# Sequence changes in a minibinder directed at a ribosomal-protein-serine acetyltransferase

The target was the ribosomal-protein-serine acetyltransferase of Dysgonomonas.

Target sequence: MIEVTDDITLYPLSVDDIFKIFNTLNEEREYMREWLPFVDTTQDAEDTGNYVRYVLQTGEQQFTIYYKDKFVGLAGFKDVDKDNHKTEIGYWLSQHAQGKGIMTQTVRRLLEYAFDEMEMNRVQIKVAINNKKSRNIPEKLGFEVEGIERDGELLVDNEYTDIAVYSLLKREYKK

Starting binder sequence: GKKFTPESPLFLLFKELKVRKKNGEISEEKYEEMMKELGEHALNFIKKNPNVTVDESDEEYLKEFKEFVKEKLEEEKQ

Predicted structure:
Amino acid sequence: MIEVTDDITLYPLSVDDIFKIFNTLNEEREYMREWLPFVDTTQDAEDTGNYVRYVLQTGEQQFTIYYKDKFVGLAGFKDVDKDNHKTEIGYWLSQHAQGKGIMTQTVRRLLEYAFDEMEMNRVQIKVAINNKKSRNIPEKLGFEVEGIERDGELLVDNEYTDIAVYSLLKREYKK
Amino acid sequence: GKKFTPESPLFLLFKELKVRKKNGEISEEKYEEMMKELGEHALNFIKKNPNVTVDESDEEYLKEFKEFVKEKLEEEKQ
Repeated sequence: MIEVTDDITLYPLSVDDIFKIFNTLNEEREYMREWLPFVDTTQDAEDTGNYVRYVLQTGEQQFTIYYKDKFVGLAGFKDVDKDNHKTEIGYWLSQHAQGKGIMTQTVRRLLEYAFDEMEMNRVQIKVAINNKKSRNIPEKLGFEVEGIERDGELLVDNEYTDIAVYSLLKREYKK
Repeated sequence: GKKFTPESPLFLLFKELKVRKKNGEISEEKYEEMMKELGEHALNFIKKNPNVTVDESDEEYLKEFKEFVKEKLEEEKQ
């Protein structure tokens, strides 16, 4: 359990979370799929369960986000490179939890975790160039835009998007 | 056809819930809520995979899961 604020708590992902994750993605599919193409391949609880199983088997650190005791999304670390002390943060938030600063505060807390406990030197966030809400997170937290991955991701409707690559170094991080 | 195996996510959740109930680590109300929802997702999976079976195994929880799946298939026929 990680306390972010009095109203925001993170819990390590577990098998208990399969249904709440699947139900949220399924209910909000049309909203989520614009920037999260994996939503279209998540068609039943077995698909979500396979993701949860992958996370548990690999030890990838993923967290469920609770706002006022209600599940609202997921955030965590991927591509952990212990040799080069770098990782990436990925996240998504329920449509109904938008506009409350939840993800900015969550990612700020995960930065502290990455630099202080995981001993990372570099954290990156990759965001589709036109996903303004998601780009706002690293921008508010002082990440630097390093570049653009041209046609970095294939979205639903068979269209490519450029990906903005944001990074923050430990020496730039202010508690 | 497809099978529920000892590594299938729905079986793993089923087993986890049974273990927690046996150990007193989940309330009766939460257990019933989770089992009801698990049943609904098992039915949806069966509808998409009408010939689904459960692997043959002597493992106690997998045998219980096999009976659980049979019950859901009979409920769907009604």

Every structure and every effect on binding described here was predicted by computation, not measured.

Design 1. The starting binder, which served as the first template, received leucine in place of Arg20 and isoleucine in place of His41. The modelled interface deteriorated sharply, leaving no reliable binding position, and the template was kept. Arg20, on binder helix 1, had formed a salt bridge with target Asp16, while His41, on helix 2, had rested against target Phe19, Phe22 and Ala45. Loss of the charge pair, the flat ring or both may have been responsible.

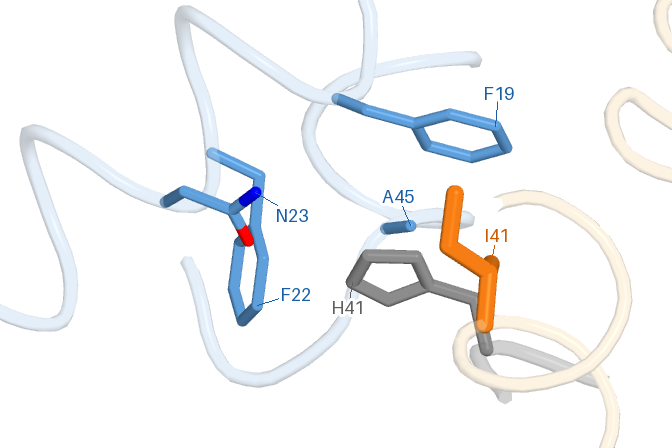
Isoleucine in place of His41, overlaid on the template near target Phe19, Phe22, Asn23 and Ala45, with the old side chain gray, the new one orange and target residues blue. In every panel, a dashed line is a polar contact in that particular model; the text counts only contacts that most of the models share.

Design 2. With isoleucine in place of Val19 and tyrosine in place of both Lys30 and Phe45, the binder came out ahead in the prediction and became the template. On helix 2, Tyr30 made a hydrogen bond to target Asp16, where lysine had held no lasting contact, and Tyr45 preserved the packing against target Glu46. Binder position 19 stayed out of the interface, while Leu12 gained contact with target Arg53. The hydrogen bond plausibly helped, although its contribution was not isolated.

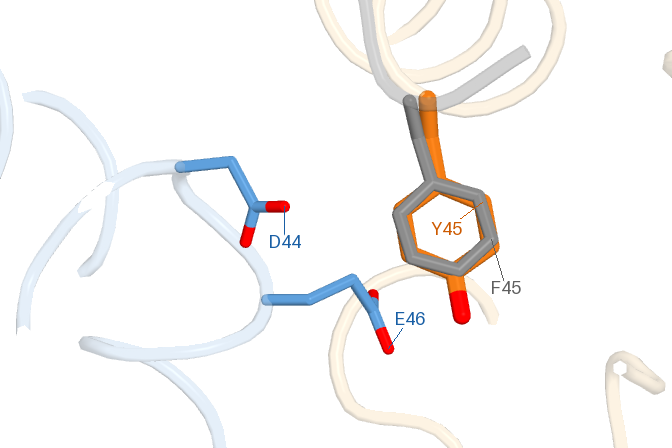
Tyrosine in place of Phe45, beside target Asp44 and Glu46.

Design 3. Tyrosine in place of Leu12, on helix 1, improved the modelled interface and was carried forward. Leucine had met only target Arg53, whereas tyrosine also reached Val15, suggesting that a ring better spanned the space between them. Elsewhere, binder Tyr45 gained contact with target Asp44, and binder Glu16 lost contact with target Val15.

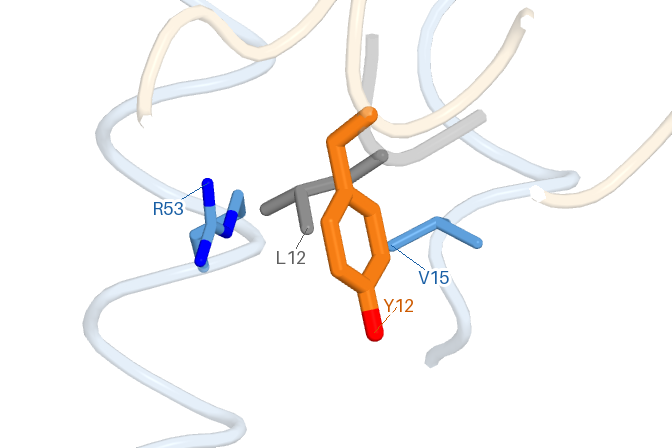
Tyrosine in place of Leu12, with target Val15 and Arg53.

Design 4. Glycine in place of Glu7, phenylalanine in place of Leu10 and isoleucine in place of Tyr30 put the design far behind in the prediction. Its placement on the target was uncertain, and it was discarded. In the template, the backbones of Glu7 and Leu10 had hydrogen-bonded to target Arg53 and Glu46, respectively, and Leu10 had also lain against target Phe19 and Glu46. A looser loop, crowding by the new ring or loss of the Tyr30 bond to target Asp16 could each have contributed.

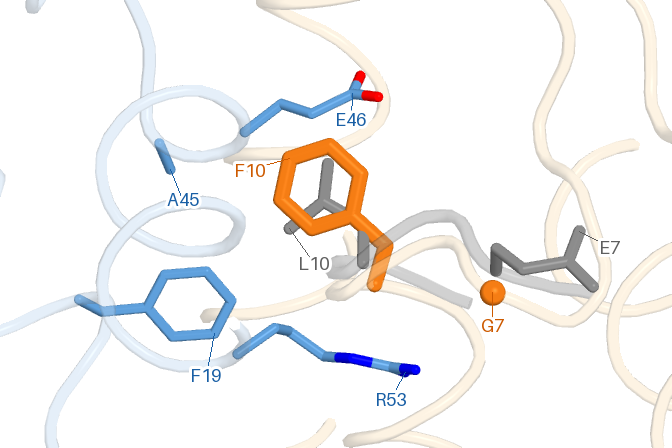
Phenylalanine in place of Leu10 and glycine in place of Glu7, with target Phe19, Ala45, Glu46 and Arg53.

Design 5. Lysine was introduced in place of both Pro9 and Leu10, and the modelled interface deteriorated so severely that no dependable complex emerged. These residues near the start of helix 1 had together covered target Phe19, Glu46, Gly49 and Asn50. Long, charged side chains were probably hard to accommodate at such close quarters, even beside an acidic residue. Neither change was kept.

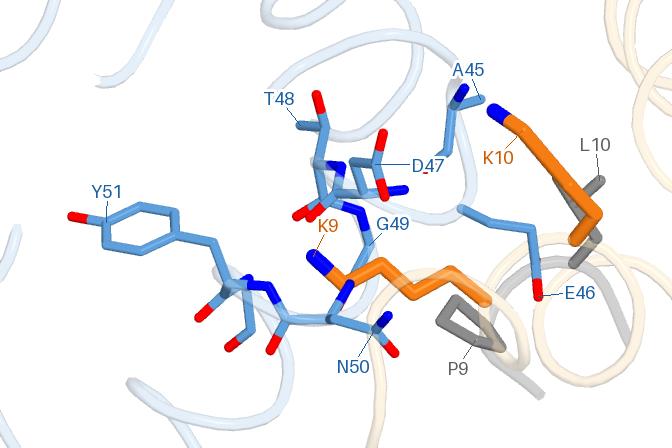
Lysine in place of Pro9 and Leu10, overlaid on the template beside target Ala45 through Val52.

Design 6. Alanine in place of Tyr45 came out behind in the prediction, so tyrosine stayed. The methyl group still touched target Glu46 but no longer reached Asp44. A new hydrogen bond from binder Ser8 to target Glu46 apparently did not make up for the broader surface that the ring had offered.

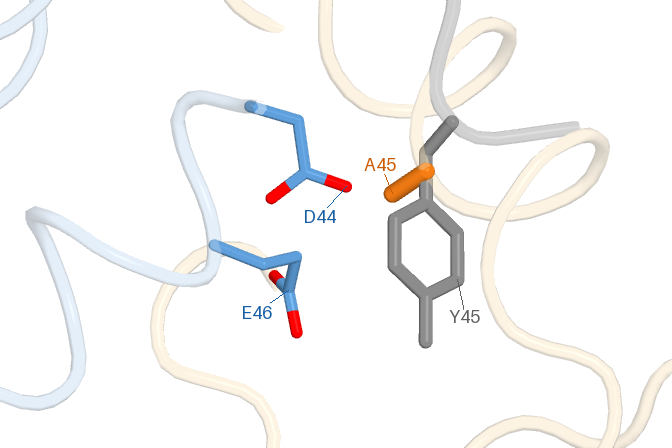
Alanine in place of Tyr45, next to target Asp44 and Glu46.

Design 7. Phenylalanine in place of Leu13, combined with tyrosine in place of His41, caused a large deterioration of the modelled interface and was not adopted. The binder could no longer be positioned with confidence. Leu13 had contacted target Val15 and Phe19, and His41 had met the same Phe19 from the neighboring binder helix. Enlarging both side chains may have overfilled the space around that ring.

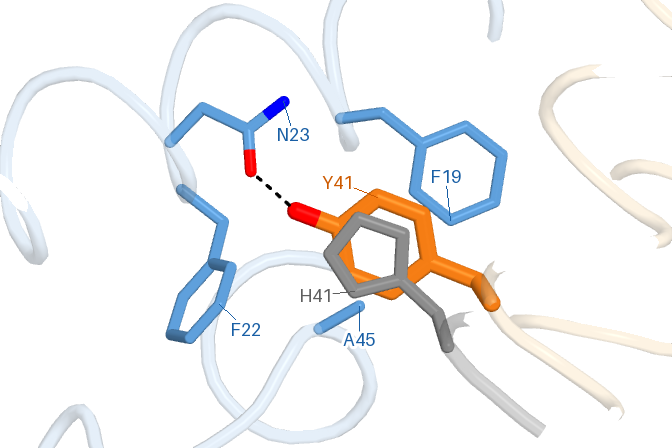
Tyrosine in place of His41, with target Phe19, Phe22, Asn23 and Ala45.

Design 8. Leucine in place of Tyr12 and phenylalanine in place of Tyr45, both returns to the starting residues, left the design behind in the prediction, and the template stood. Leu12 lost target Val15 and only grazed Arg53, whereas Phe45 maintained the contacts with target Asp44 and Glu46. Together with design 3, this pointed to position 12 as the likelier cause.

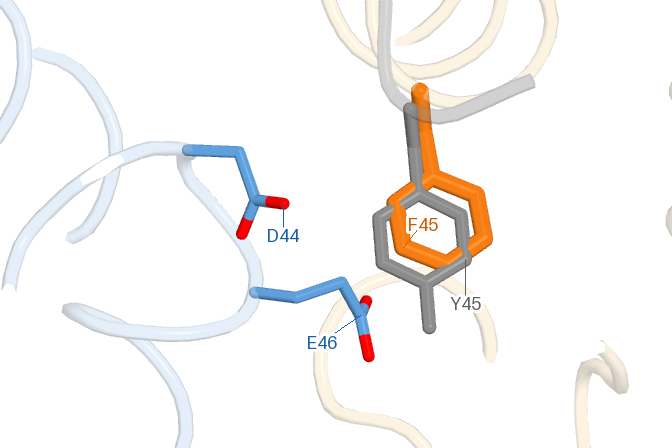
Phenylalanine in place of Tyr45, alongside target Asp44 and Glu46.

Design 9. With glycine in place of Pro9 and alanine in place of Asn44, the modelled interface improved, and this design became the template. Proline had lain against target Glu46, Gly49 and Asn50, while glycine made backbone hydrogen bonds to Glu46 and Asn50. Glycine has the amide hydrogen that proline lacks, and its small size may have allowed a closer approach. Nearby, binder Ser8 bonded to target Glu46, Tyr12 reached target Leu56, and Leu10 exchanged target Phe19 for Ala45. Binder position 44 had no persistent contact before or after, though alanine may have steadied helix 2.

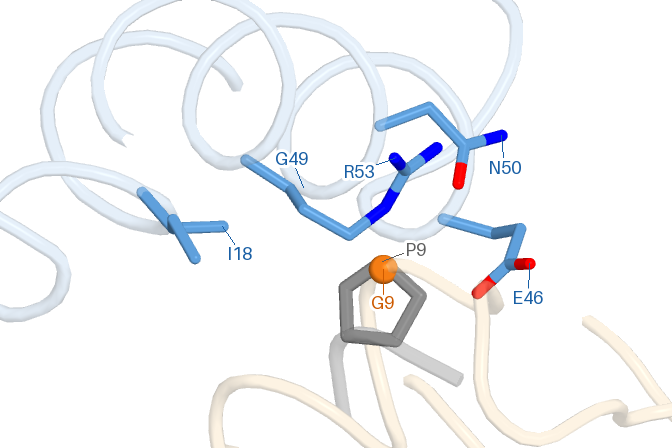
Glycine in place of Pro9, with target Ile18, Glu46, Gly49, Asn50 and Arg53.

Design 10. A binder with proline in place of Leu13 and leucine in place of Glu37 came out far behind in the prediction, lacked a credible bound position and was dropped. Leu13 had occupied the hydrophobic patch of target Val15, Ile18 and Phe19. Glu37, on helix 2, had leaned on target Phe19 and hydrogen-bonded to Asn23. Proline probably distorted helix 1, and a leucine side chain could not supply that bond.

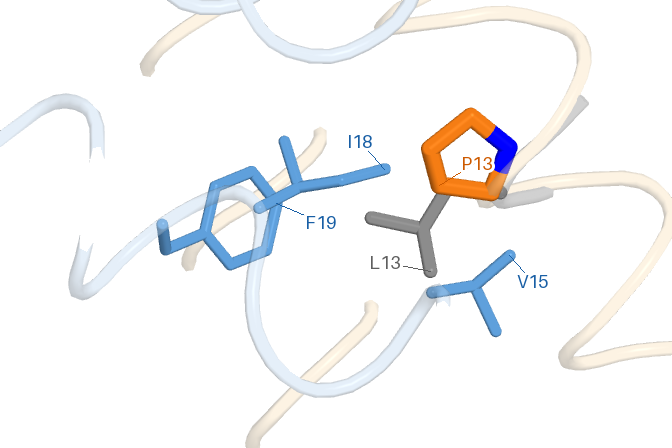
Proline in place of Leu13, superimposed on the template near target Val15, Ile18 and Phe19.

Design 11. Aspartate in place of Glu7, in the loop before helix 1, left the modelled interface essentially unchanged, and glutamate was retained. The shorter residue lost the salt bridge with target Arg53 but kept the backbone hydrogen bond to it, which suggested that the charge pair added little.

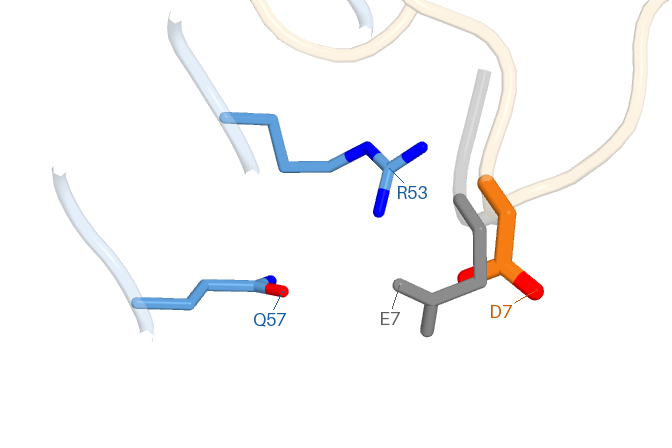
Aspartate in place of Glu7, near target Arg53 and Gln57.

Design 12. This design combined leucine in place of Tyr12, lysine in place of Glu37 and isoleucine in place of His41. The modelled interface deteriorated greatly, with no well-defined complex, and the template remained. The changes removed the ring spanning target Val15, Arg53 and Leu56, reversed the charge beside target Asn23, and substituted a branched side chain for the ring at target Phe19 and Phe22. Their separate effects could not be resolved.

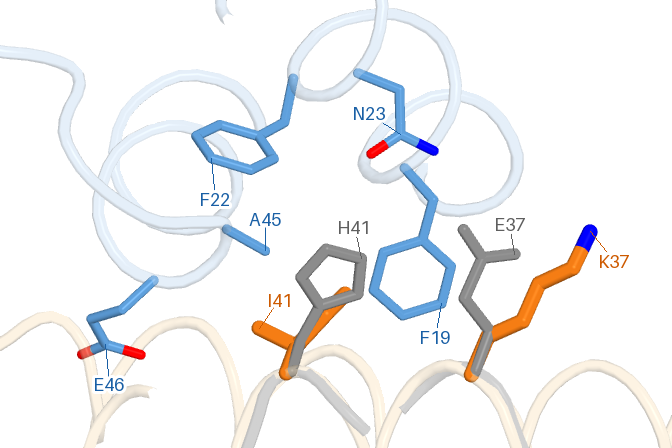
Isoleucine in place of His41 and lysine in place of Glu37, overlaid on the template near target Phe19, Phe22, Asn23 and Ala45.

Design 13. Phenylalanine in place of both Leu10 and Glu37, with methionine in place of Glu16, fell far behind in the prediction and was set aside. No trustworthy arrangement on the target was obtained. In the template, Leu10 had fitted against target Ala45 and Glu46, Glu16 again touched target Val15, and Glu37 had engaged target Phe19 and Asn23. The new rings may have been too bulky, and phenylalanine could not replace the bond to Asn23.

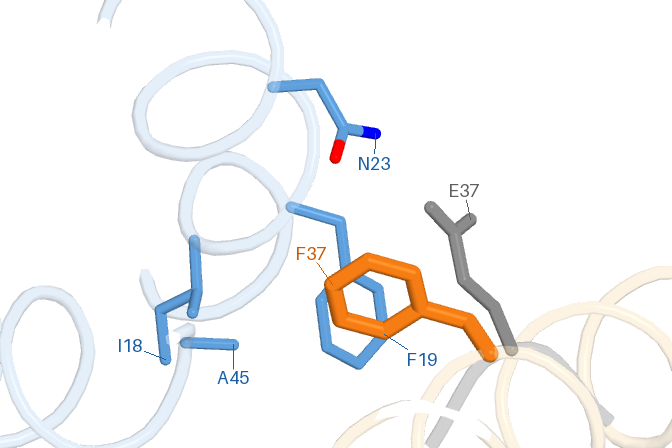
Phenylalanine in place of Glu37, superimposed on the template beside target Ile18, Phe19, Asn23 and Ala45.

Design 14. Phenylalanine in place of Tyr12 and tyrosine in place of Asn49 improved the modelled interface, and both entered the template. Phe12 kept the contacts with target Val15, Arg53 and Leu56, so the hydroxyl appeared dispensable. Tyr49, in the loop after helix 2, brushed target Asp44, where asparagine had made no regular contact, while binder Lys48 lost its hydrogen bond to the backbone of target Gln43. These contacts did not clearly explain the gain.

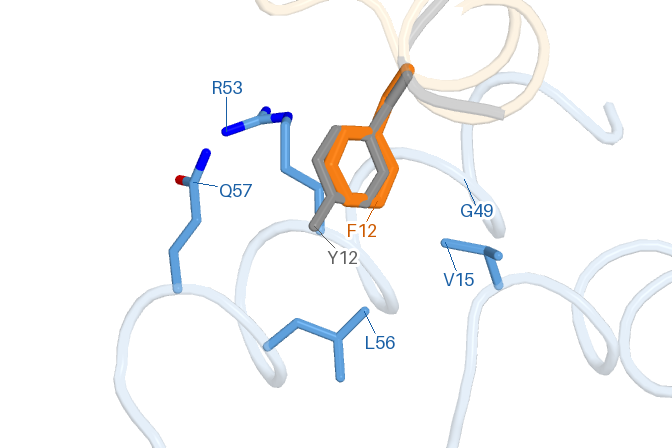
Phenylalanine in place of Tyr12, with target Val15, Gly49, Arg53, Leu56 and Gln57.

Design 15. Serine in place of Glu16, together with isoleucine in place of both Ala42 and Leu73, came out ahead in the prediction and gave the new template. Ser16 touched target Val15 as glutamate had, and positions 42 and 73, on helices 2 and 3, stayed outside the interface. Binder Phe4 gained packing against target Glu46, as did Tyr30 against target Asp16. Removing a charge beside the hydrophobic valine may have helped, as may altered packing within the binder.

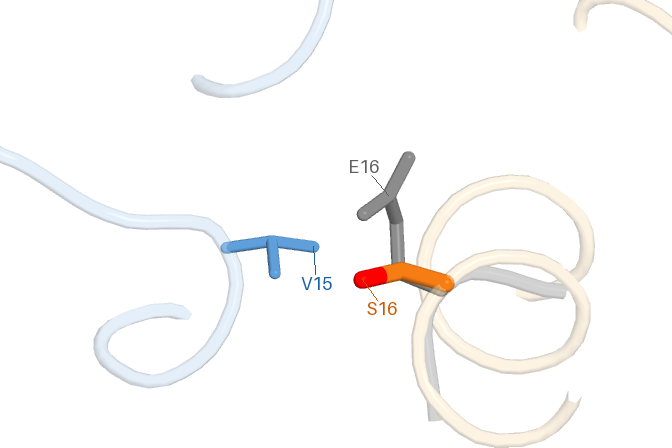
Serine in place of Glu16, beside target Val15.

Design 16. With tryptophan in place of Phe12, the modelled interface deteriorated, and phenylalanine was kept. The larger ring retained target Val15, Arg53 and Leu56 and extended to Gln57, but binder Ser16 lost its contact with target Val15. Tryptophan may have exceeded the size that suited this site, gaining reach at the expense of the neighboring fit.

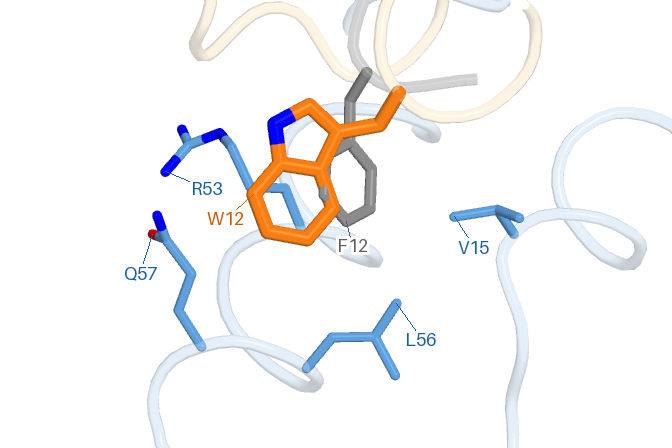
Tryptophan in place of Phe12, with target Val15, Arg53, Leu56 and Gln57.

Design 17. Tyrosine in place of both Gly9 and Lys48, plus phenylalanine in place of Glu37, left the binder far behind in the prediction and without a convincing position on the target. None was carried forward. A large ring at position 9 probably obstructed the close backbone approach to target Glu46 and Asn50. The changes also removed the Glu37 side chain that had bonded to target Asn23, and the Lys48 amine that had engaged the target's Gln43 backbone and formed a salt bridge with its Asp44.

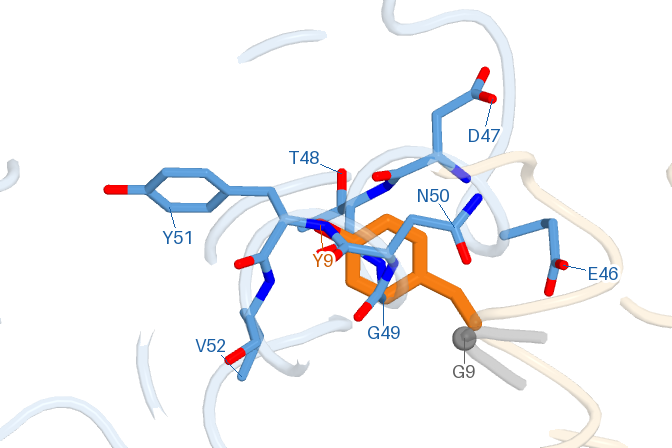
Tyrosine in place of Gly9, overlaid on the template beside target Glu46 through Val52.

Design 18. Leucine in place of Pro6, arginine in place of Lys15 and leucine in place of Glu64 came out behind in the prediction, leaving the template unchanged. These positions, in the opening loop, helix 1 and helix 3, had no sustained target contact in either design. Binder Phe4 lost target Glu46, although Glu7 and Ser8 gained contacts with target Arg53 and Lys48 settled against target Asp44. The contacts gave no clear explanation, but losing proline may have loosened the loop.

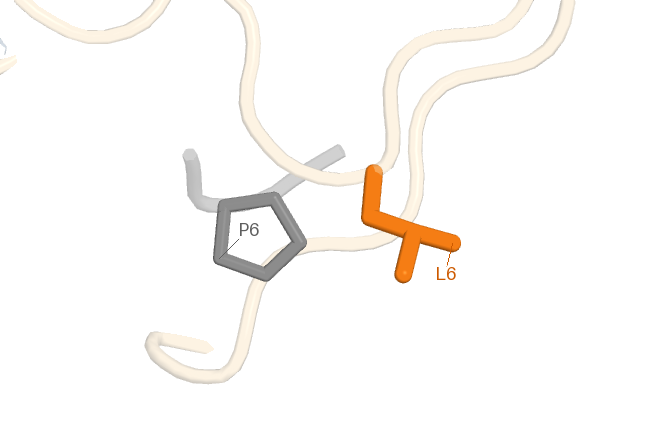
Leucine in place of Pro6, with the template overlaid on the new model and no target residue near enough to be drawn.

Design 15 was the best overall, coming out far ahead of the starting binder in the prediction, with a confidently modelled interface.

Final binder sequence: GKKFTPESGLFFLFKSLKIRKKNGEISEEYYEEMMKELGEHILAYIKKYPNVTVDESDEEYLKEFKEFVKEKIEEEKQ

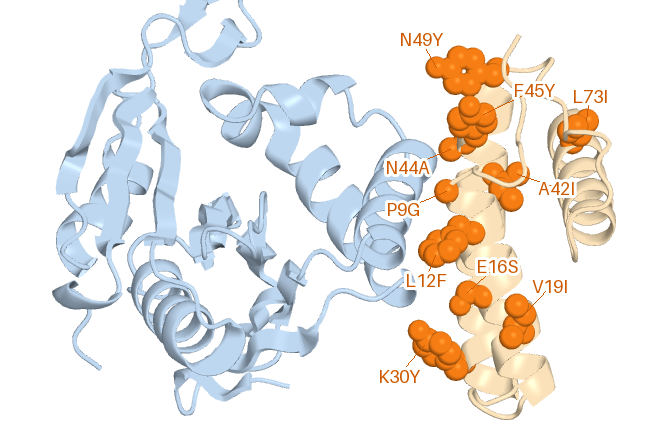
The whole final complex, with the target pale blue, the binder pale orange and side chains that differ from the start shown as orange spheres.

On helix 1, the predictions favored a close backbone approach to the target. In the best design, Gly9 bonded to target Glu46 and Asn50, supported by hydrogen bonds from Ser8 and Leu10 to target Glu46 and from the Glu7 backbone to target Arg53. Position 12 was best served by a single aromatic ring across target Val15, Arg53 and Leu56, with both leucine and tryptophan faring less well. Leu13 covered target Val15, Ile18 and Phe19, while Arg20, joined by Tyr30 from helix 2, provided polar partners for target Asp16.

On helix 2, the favored arrangement surrounded target Phe19 with Met34, Glu37, Leu38 and His41, mixing hydrophobic packing with a hydrogen bond from Glu37 to target Asn23. An aromatic ring at position 45 was preferred to alanine beside target Asp44 and Glu46, and Lys48 supplied a complementary positive charge.

The predictions disfavored every design that replaced binder Leu10, Leu13, Glu37 or His41, including those that also put a large residue at position 9. Because these changes always came in combinations, no one of them was shown to be harmful alone. Taken together, the results favored keeping this central group and its polar contacts over adding hydrophobic bulk there.